The target was a CARDB domain-containing protein from Thermaceae, and the binder was a nanobody (VHH).

Target sequence: MRILHVCTGVMLMATSGLALQSPYHLKVLSWSCQLSPRDAWVRGTVRNIGDRPLQDVRASARVLGRGLRVATNSAPIRARILRPGETASFSVRVPTYFDSKRRCELGFRNPALIQIASLIPDPR

Starting binder: EVQLVESGGGLVQPGRSLTLSCAASGFTLRFDAMGWYRQAPGKQRELVAAILDDDTYYADSVKGRFTISRDNAKNSIYLQMNSLRPEDTALYYCARTRFNIRAGLPVWGQGTQVTVSS

Computed backbone of the complex, before any changes:
């Protein structure tokens, strides 16, 4: 199952009753979530599949536990500027306050807290 | 159903203050990226302020004058607008962007009009 996310700083407004979504700008090539007693580590690689450079991209991660427990963190990807076709790694440490870790979620955002539309496969 | 309802707009004189409210229903906004946008006649909609977890963002034109906040118990976000100027005149919208879930357009409210005029 593919998880699709659409949120960009460029938005096409729909006419004639159709909603147009912004094209995807990022594709995650692979990623993993490694759970340990005190934290989770979300690591992987991401490619700019759009047509514009992206500056100051951050990887954002959530760790979901039982009972609506959530821990979050973010870190910059390992490129200050990610140009079209370029790939960068990311590593996000998410400190947790709970032991019942179930799954991780991954996203990308700019400094304005706008989610960057990304194709994100299931983690390995 | 998912809805966002803005309120608190109005006509005010320059230098005065307003507080906008945005109440969410059909979802819990606690961990979503939420923002205030505005659109003046003939201009593109622009992001004014955003909040995600403990992080906030402000457009340069409003830094120091506007404050975004969230009240999780009321499932609401707010925009405190101080030192209002005529150029702040716009239709103000609340919006949600979901974190790392099936993509769609941001959820928008109907907007609340703010008019700053002497």
């Amino acid at each position: 199952m593919r998880i699709l996310h659409v949120c960009t700083g460029v938005m096409l407004m729909a006419t004639s009753g159709l909603a147009l979504q912004s094209p995807y700008h990022l594709k995650v090539l692979s990623w993993s979530c490694q759970l340990s007693p005190r934290d989770a580590w979300v690591r992987g690689t991401v490619r700019n599949i759009g047509d514009r450079p992206l500056q100051d991209v951050r990887a954002s991660a959530r760790v979901l536990g039982r009972g609506l427990r959530v821990a979050t963190n973010s870190a910059p990807i390992r490129a200050r500027i990610l140009r079209p076709g370029e790939t960068a790694s990311f590593s996000v440490r998410v400190p947790t306050y709970f032991d019942s870790k179930r799954r991780c979620e991954l996203g990308f955002r700019n400094p304005a807290l706008i989610q960057i539309a990304s194709l994100i496969p299931d983690p390995r | 159903e998912v809805q966002l309802v803005e309120s608190g707009g109005g006509l005010v004189q320059p230098g005065r203050s307003l507080t906008l409210s945005c109440a969410a229903s059909g979802f819990t906004l606690r961990f979503d990226a939420m923002g205030w946008y505005r659109q003046a006649p003939g201009k593109q909609r622009e992001l004014v302020a955003a909040i995600l977890d403990d992080d906030t963002y402000y457009a340069d034109s409003v830094k120091g004058r506007f404050t975004i906040s969230r009240d999780n118990a009321k499932n609401s976000i707010y925009l405190q607008m101080n030192s209002l100027r005529p150029e702040d005149t716009a239709l103000y919208y609340c919006a949600r962007t979901r974190f790392n879930i099936r993509a769609g357009l941001p959820v928008w409210g109907q907007g609340t009009q703010v008019t700053v005029s002497s």

The site spanned target strand residues, including Ser60 to Arg62, Val70, Glu105 to Gly107 and Arg109, and a stretch of loop and strand from Pro111 to Ile120. At the start, the binder's CDR2 gathered around target Leu113, framework Leu47 lay against target Ile114, and CDR3 Phe99 rested across the strands.

Numbering is sequential along each chain and follows no antibody scheme. Every structure and binding outcome here was computed, not measured. Each mutant was compared with the parent sequence, meaning the best design up to that point.

## Mutant 1: Y57H

Relative to the parent sequence, Y57H weakened the predicted association with the target. Tyr57 in CDR2 had packed against target Ala112 and Leu113. The smaller, more polar histidine may have covered this nonpolar patch less well, though the mutant could not be placed reliably.

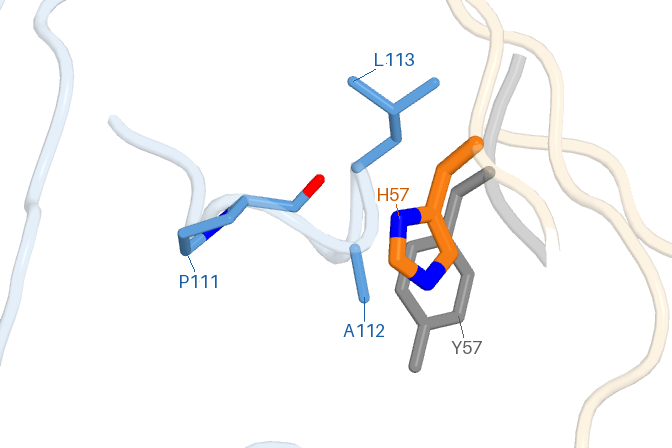
Y57H beside target Pro111, Ala112 and Leu113, with the old side chain gray, the new one orange and target residues blue. Only one of the repeated predictions is pictured each time, with dashes for its possible hydrogen bonds; a bond that most other predictions lack is treated as absent in the text.

## Mutant 2: D55L+Y57N

Once D55L+Y57N was made, the modelled interaction was severely undermined. Asp55 in CDR2 had formed a salt bridge with target Arg109 and, like Tyr57, touched target Leu113. No dependable pose emerged, and the cost of losing the charge could not be separated from that of losing the ring.

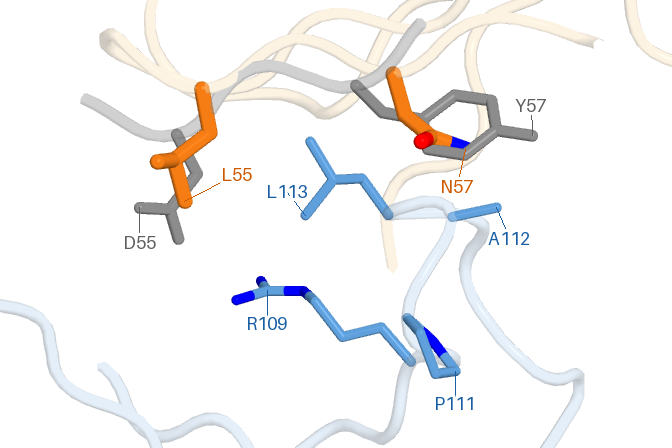
D55L+Y57N with target Arg109, Pro111, Ala112 and Leu113.

## Mutant 3: T97M+R102Y

T97M+R102Y yielded a binder predicted to grip the target less firmly than the parent sequence. In CDR3, Thr97 had leaned on target Gln115, while Arg102 had no steady partner. The mutant's placement was uncertain, leaving the loss unexplained.

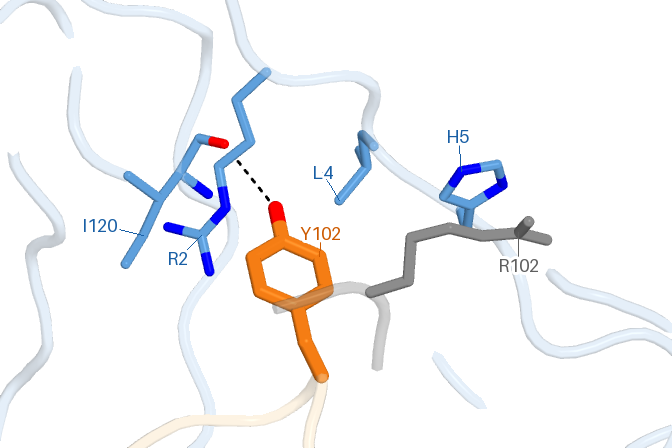
R102Y with target Arg2, Leu4, His5 and Ile120.

## Mutant 4: F99P

In predicted binding, F99P left the binder about on par with the parent sequence, which was retained. Phe99 had covered target Ser60 to Arg62 and Glu105 to Gly107. In a shifted pose, proline met target Gln115 instead, and binder Arg98 lost its backbone hydrogen bond to that residue. The contacts did not explain why giving up so much packing was tolerated.

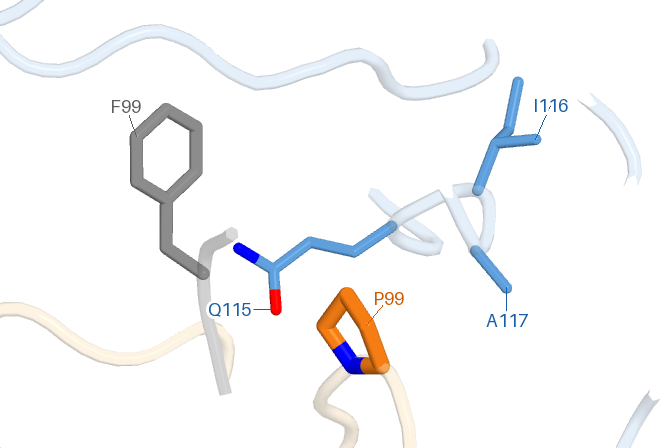
F99P with target Gln115, Ile116 and Ala117, the old binder laid onto the new pose.

## Mutant 5: A103I+L105T

Under A103I+L105T, the computed affinity moved downward. In CDR3, Ala103 had only grazed target Tyr24, and Leu105 had made no lasting contact. Both replacements branch close to the backbone and might have constrained the loop, but there was no trustworthy pose to check.

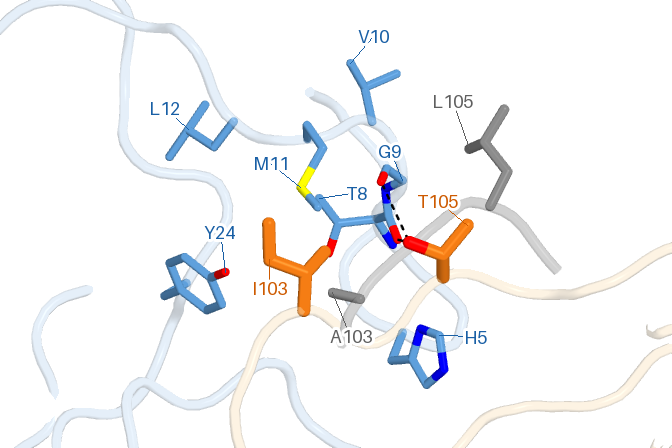
A103I+L105T with target His5, Thr8 to Leu12 and Tyr24.

## Mutant 6: D32W+N100Q

The prediction for D32W+N100Q was that binding was sharply down. Asp32 in CDR1 had brushed target Arg62, and Asn100 in CDR3 had brushed target Gln115. A bulky tryptophan in place of an acid near arginine was a plausible liability, although the new contacts were unresolved and neither change was tried alone.

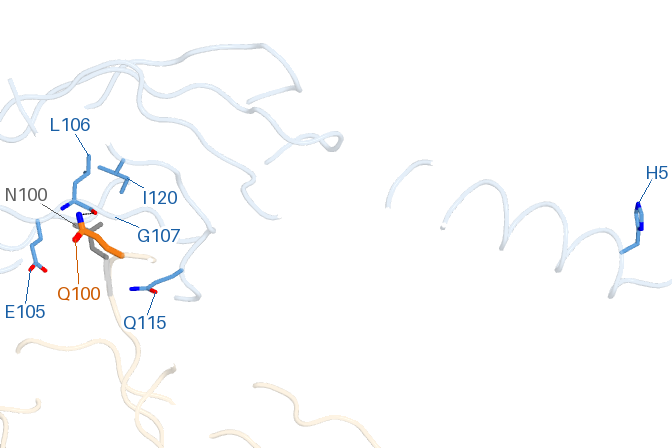
N100Q with target Glu105 to Gly107, Gln115 and Ile120.

## Mutant 7: I101S+R102F

Relative to the parent sequence, I101S+R102F weakened the computed association. Neither CDR3 residue had engaged the target consistently, and the mutant found no convincing pose, so the contacts offered no reason.

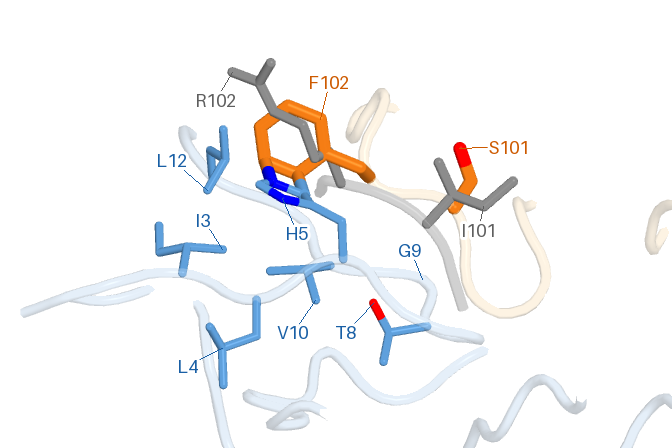
I101S+R102F with target Ile3 to His5, Thr8 to Val10 and Leu12.

## Mutant 8: F31E+G104F

Once F31E+G104F was made, the predicted interaction was undermined. Phe31 in CDR1 had packed against target Val70 and made a backbone hydrogen bond to target Arg62, while Gly104 in CDR3 had no regular contact. A charge beside valine or added bulk in the loop could have been responsible, but the new arrangement remained uncertain.

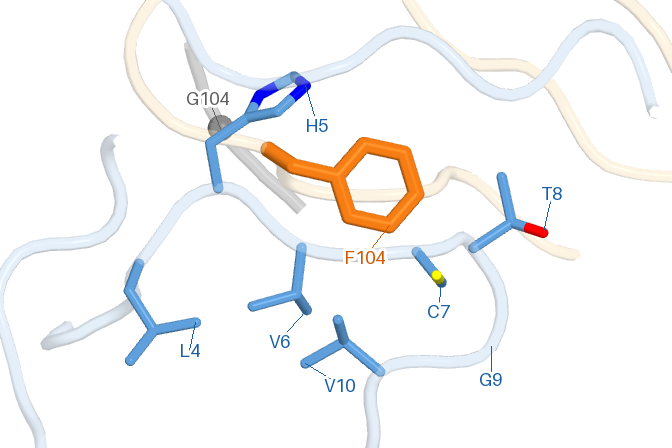
G104F with target Leu4 through Val10.

## Mutant 9: A103W+L105M

A103W+L105M yielded a binder expected to hold the target less firmly than the parent sequence. The original CDR3 pair had offered only Ala103's light touch on target Tyr24. As in mutant 5, a larger residue at 103 accompanied an unreliable pose, but again position 105 had changed too.

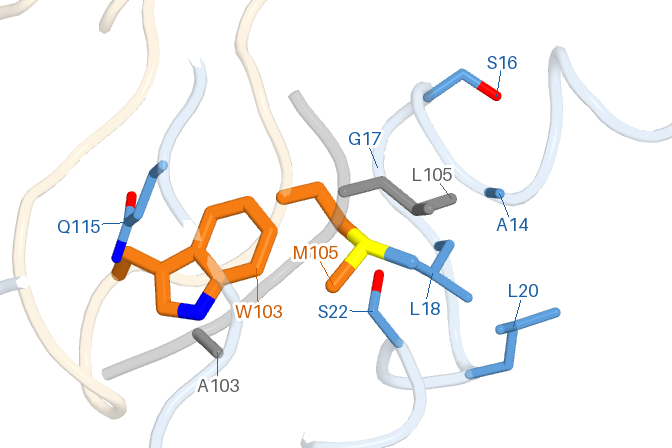
A103W+L105M with target Ser16 to Leu18, Leu20, Ser22 and Gln115.

## Mutant 10: N100G+L105E

In predicted binding, N100G+L105E made the binder superior to the parent sequence, and both changes were carried forward. Asn100 had skimmed target Gln115, whereas glycine lay lightly against target Leu106, Gly107, Gln115 and Ile120. The binder's new Glu105, like the leucine before it, had no steady partner, and its Arg98 lost the backbone hydrogen bond to target Gln115. Glycine's small size and flexibility may have let CDR3 settle more comfortably, though its effect was not isolated.

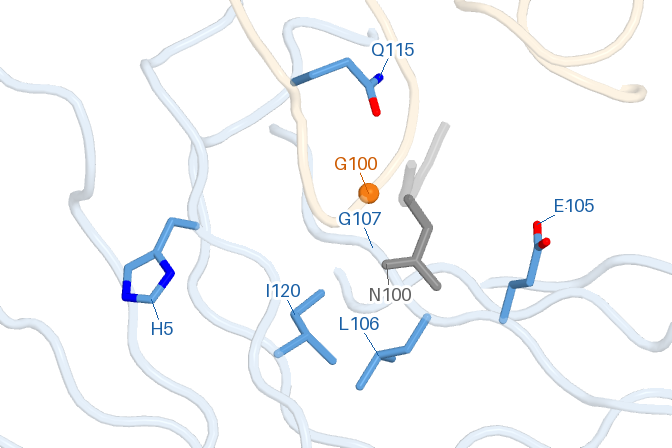
N100G with target Glu105 to Gly107, Gln115 and Ile120.

## Mutant 11: D55I+G104F

Under D55I+G104F, the modelled affinity fell far below that of the new parent sequence. Isoleucine could not reproduce the salt bridge from Asp55 to target Arg109, and phenylalanine added bulk where Gly104 had no stable contact. The mutant could not be positioned with confidence, and either change might have contributed.

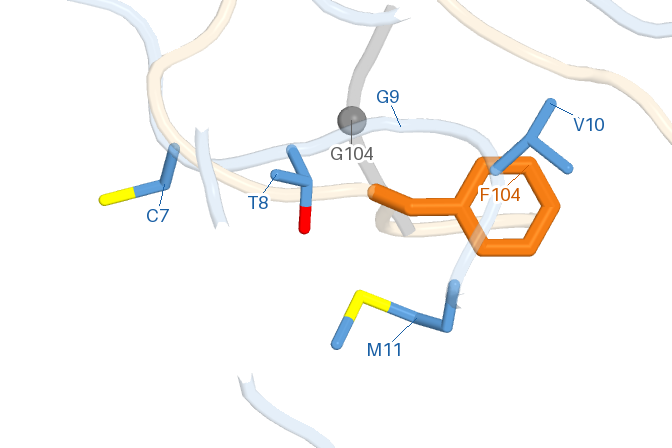
G104F with target Cys7 through Met11, the mutant laid onto the earlier design's pose.

## Mutant 12: I101V+A103N

The call for I101V+A103N was that predicted binding was down. In the parent sequence, Ile101 now packed against target Ile120, and Ala103 against target Ala117. The shorter valine only just reached target Ser118, and the polar asparagine held no contact, suggesting that these small hydrophobic contacts had been useful.

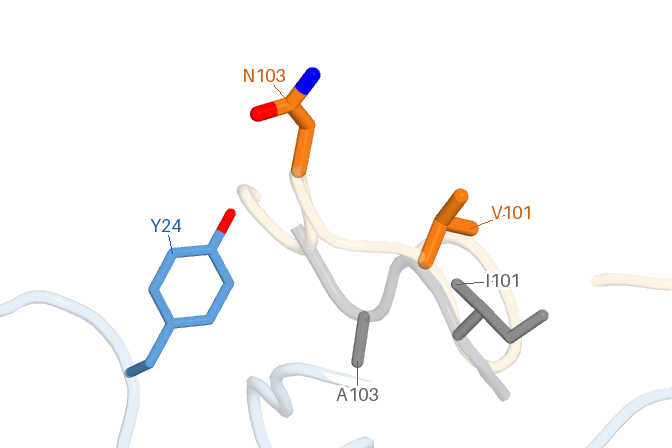
I101V+A103N with target Tyr24, the old binder laid onto the new pose.

## Mutant 13: D55N

Relative to the parent sequence, D55N greatly weakened the predicted association. Asp55 had paired with target Arg109 and rested on target Leu113. Asparagine keeps nearly the same shape without the charge, so this single change pointed to the acid as important, in line with mutants 2 and 11. No reliable pose was available to confirm that reading.

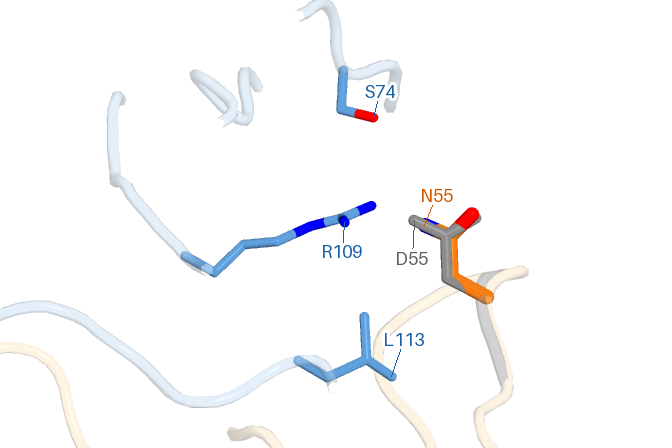
D55N with target Ser74, Arg109 and Leu113, the mutant laid onto the earlier design's pose.

## Mutant 14: T97H

Once T97H was made, the modelled interaction was strengthened, and the change joined the parent sequence. Threonine had met only target Gln115, while histidine reached Ile114 as well. Binder Phe99 also gained packing against target Ala61 and Gln115. This apparently outweighed losses elsewhere: binder Ala33 left target Gln115, and binder Asp53 gave up a salt bridge with target Arg62 and contact with target Thr72.

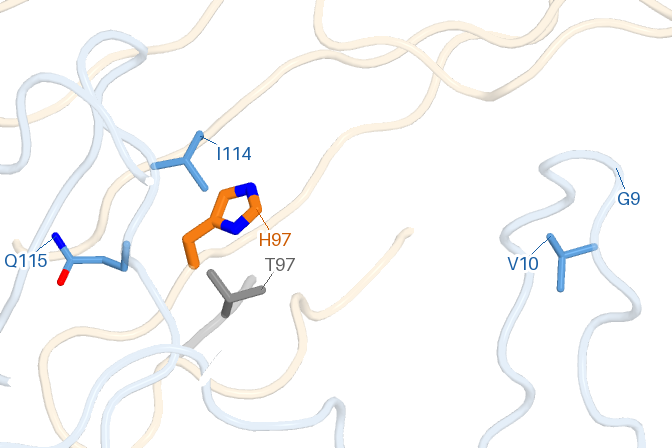
T97H with target Gly9, Val10, Ile114 and Gln115.

## Mutant 15: F31Q+A33T

F31Q+A33T yielded a binder predicted to grip more firmly, and it became the parent sequence. In CDR1, Gln31 kept only faint contact with target Arg62 and Val70, losing Phe31's backbone hydrogen bond and packing. Where Ala33 had scarcely reached target Leu113, threonine packed against it and hydrogen-bonded to its backbone. Threonine's methyl and hydroxyl groups seemed suited to that double role, but the gain belonged to the pair.

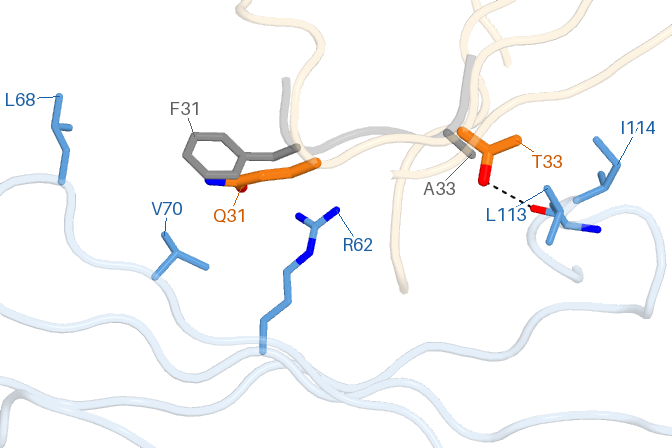
F31Q+A33T with target Arg62, Leu68, Val70, Leu113 and Ile114.

## Mutant 16: Q31A+F99K

In computed binding, Q31A+F99K made the binder far inferior to the parent sequence. The pose shifted, and Phe99's broad coverage of the strands gave way to a lysine salt bridge with target Glu105. Lys99 still packed against target Gln115, and both new residues made backbone hydrogen bonds to it, Ala31 having left target Arg62 and Val70.

Binder Asp53 replaced Asp32 as the salt-bridge partner of target Arg62. Binder Ala50 and Asp53 gained packing on target Leu113 and Thr72 respectively, while binder Ala103 left target Gln115. The new contacts apparently could not compensate for the arrangement they displaced.

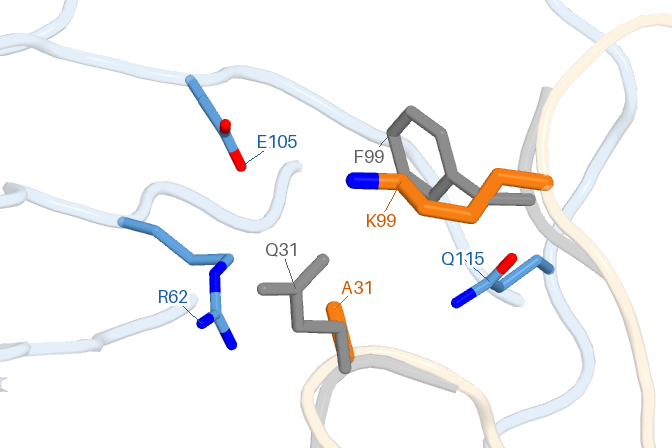
Q31A+F99K with target Arg62, Glu105 and Gln115, the old binder laid onto the new pose.

## Mutant 17: H97N+G104V

Under H97N+G104V, the expected affinity hardly moved, and the parent sequence was retained. Asn97 kept histidine's contact with target Ile114 but not with Gln115. Val104 packed against target Pro23, Tyr24 and Ala117, where glycine had merely grazed Ala117. The loss and gain may have cancelled.

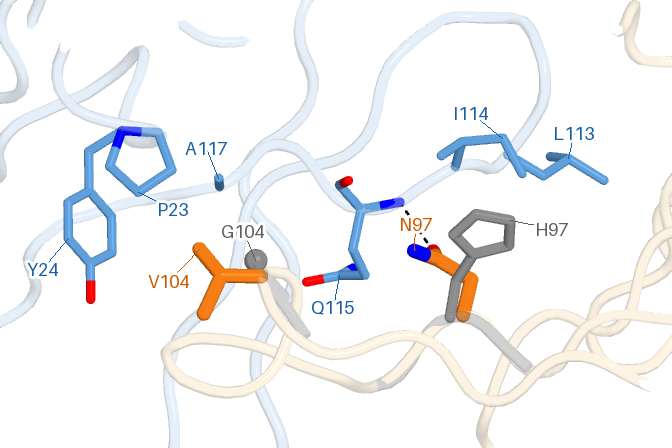
H97N+G104V with target Pro23, Tyr24, Ile114, Gln115 and Ala117.

## Mutant 18: F99S+G100A

The prediction for F99S+G100A was that binding was steeply down. Serine retained only a slight touch on target Gln115 out of Phe99's wide footprint. Ala100 met target Gly107 but lacked Gly100's backbone hydrogen bond to target Gln115. As the pose moved, binder Ala50 gained target Leu113, but binder Asp32, Leu52 and Ala103 lost their contacts with target Arg62, Arg109 and Gln115 respectively. Removing the ring, crowding the glycine position, or both may have unseated the loop.

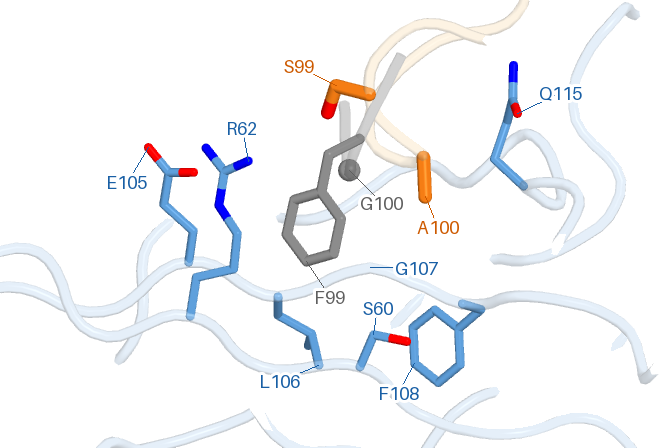
F99S+G100A with target Ser60, Arg62, Glu105 to Phe108 and Gln115.

## The best design and what the predictions favored

The best design was mutant 15, which carried F31Q+A33T+T97H+N100G+L105E. It was predicted to bind far better than the start, with a confidently modelled interface.

Final sequence: EVQLVESGGGLVQPGRSLTLSCAASGFTLRQDTMGWYRQAPGKQRELVAAILDDDTYYADSVKGRFTISRDNAKNSIYLQMNSLRPEDTALYYCARHRFGIRAGEPVWGQGTQVTVSS

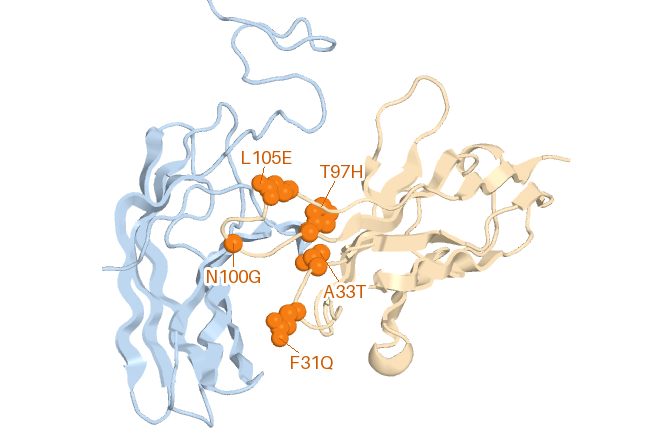
The whole final complex, with the target pale blue, the binder pale orange and side chains that differ from the start as orange spheres.

The predictions favored close packing along target Ala112 to Gln115. Binder Leu52 and aromatic Tyr57 covered target Leu113, Thr33 added packing and a hydrogen bond to its backbone, and binder Leu47 and His97 met target Ile114. Target Gln115 was held by binder His97, Phe99 and Ala103 and by the backbone of a flexible Gly100.

They also favored an acid at binder position 55, although its salt bridge to target Arg109 was seen in earlier parent sequences and was not among the final contacts. In the final model, binder Asp32 paired with target Arg62, and binder Phe99 spread its ring across the target strands. Proline at 99 was tolerated in the starting design with a different pose, so the ring was not an absolute requirement.

The predictions argued against neutralizing binder Asp55, putting smaller polar residues at 57, or trading away Ile101 and Ala103 together. Lysine or serine at 99, tryptophan at 32, aromatics at 102 or 104, and larger residues at 103 also fared poorly, though each was seen only alongside a second change.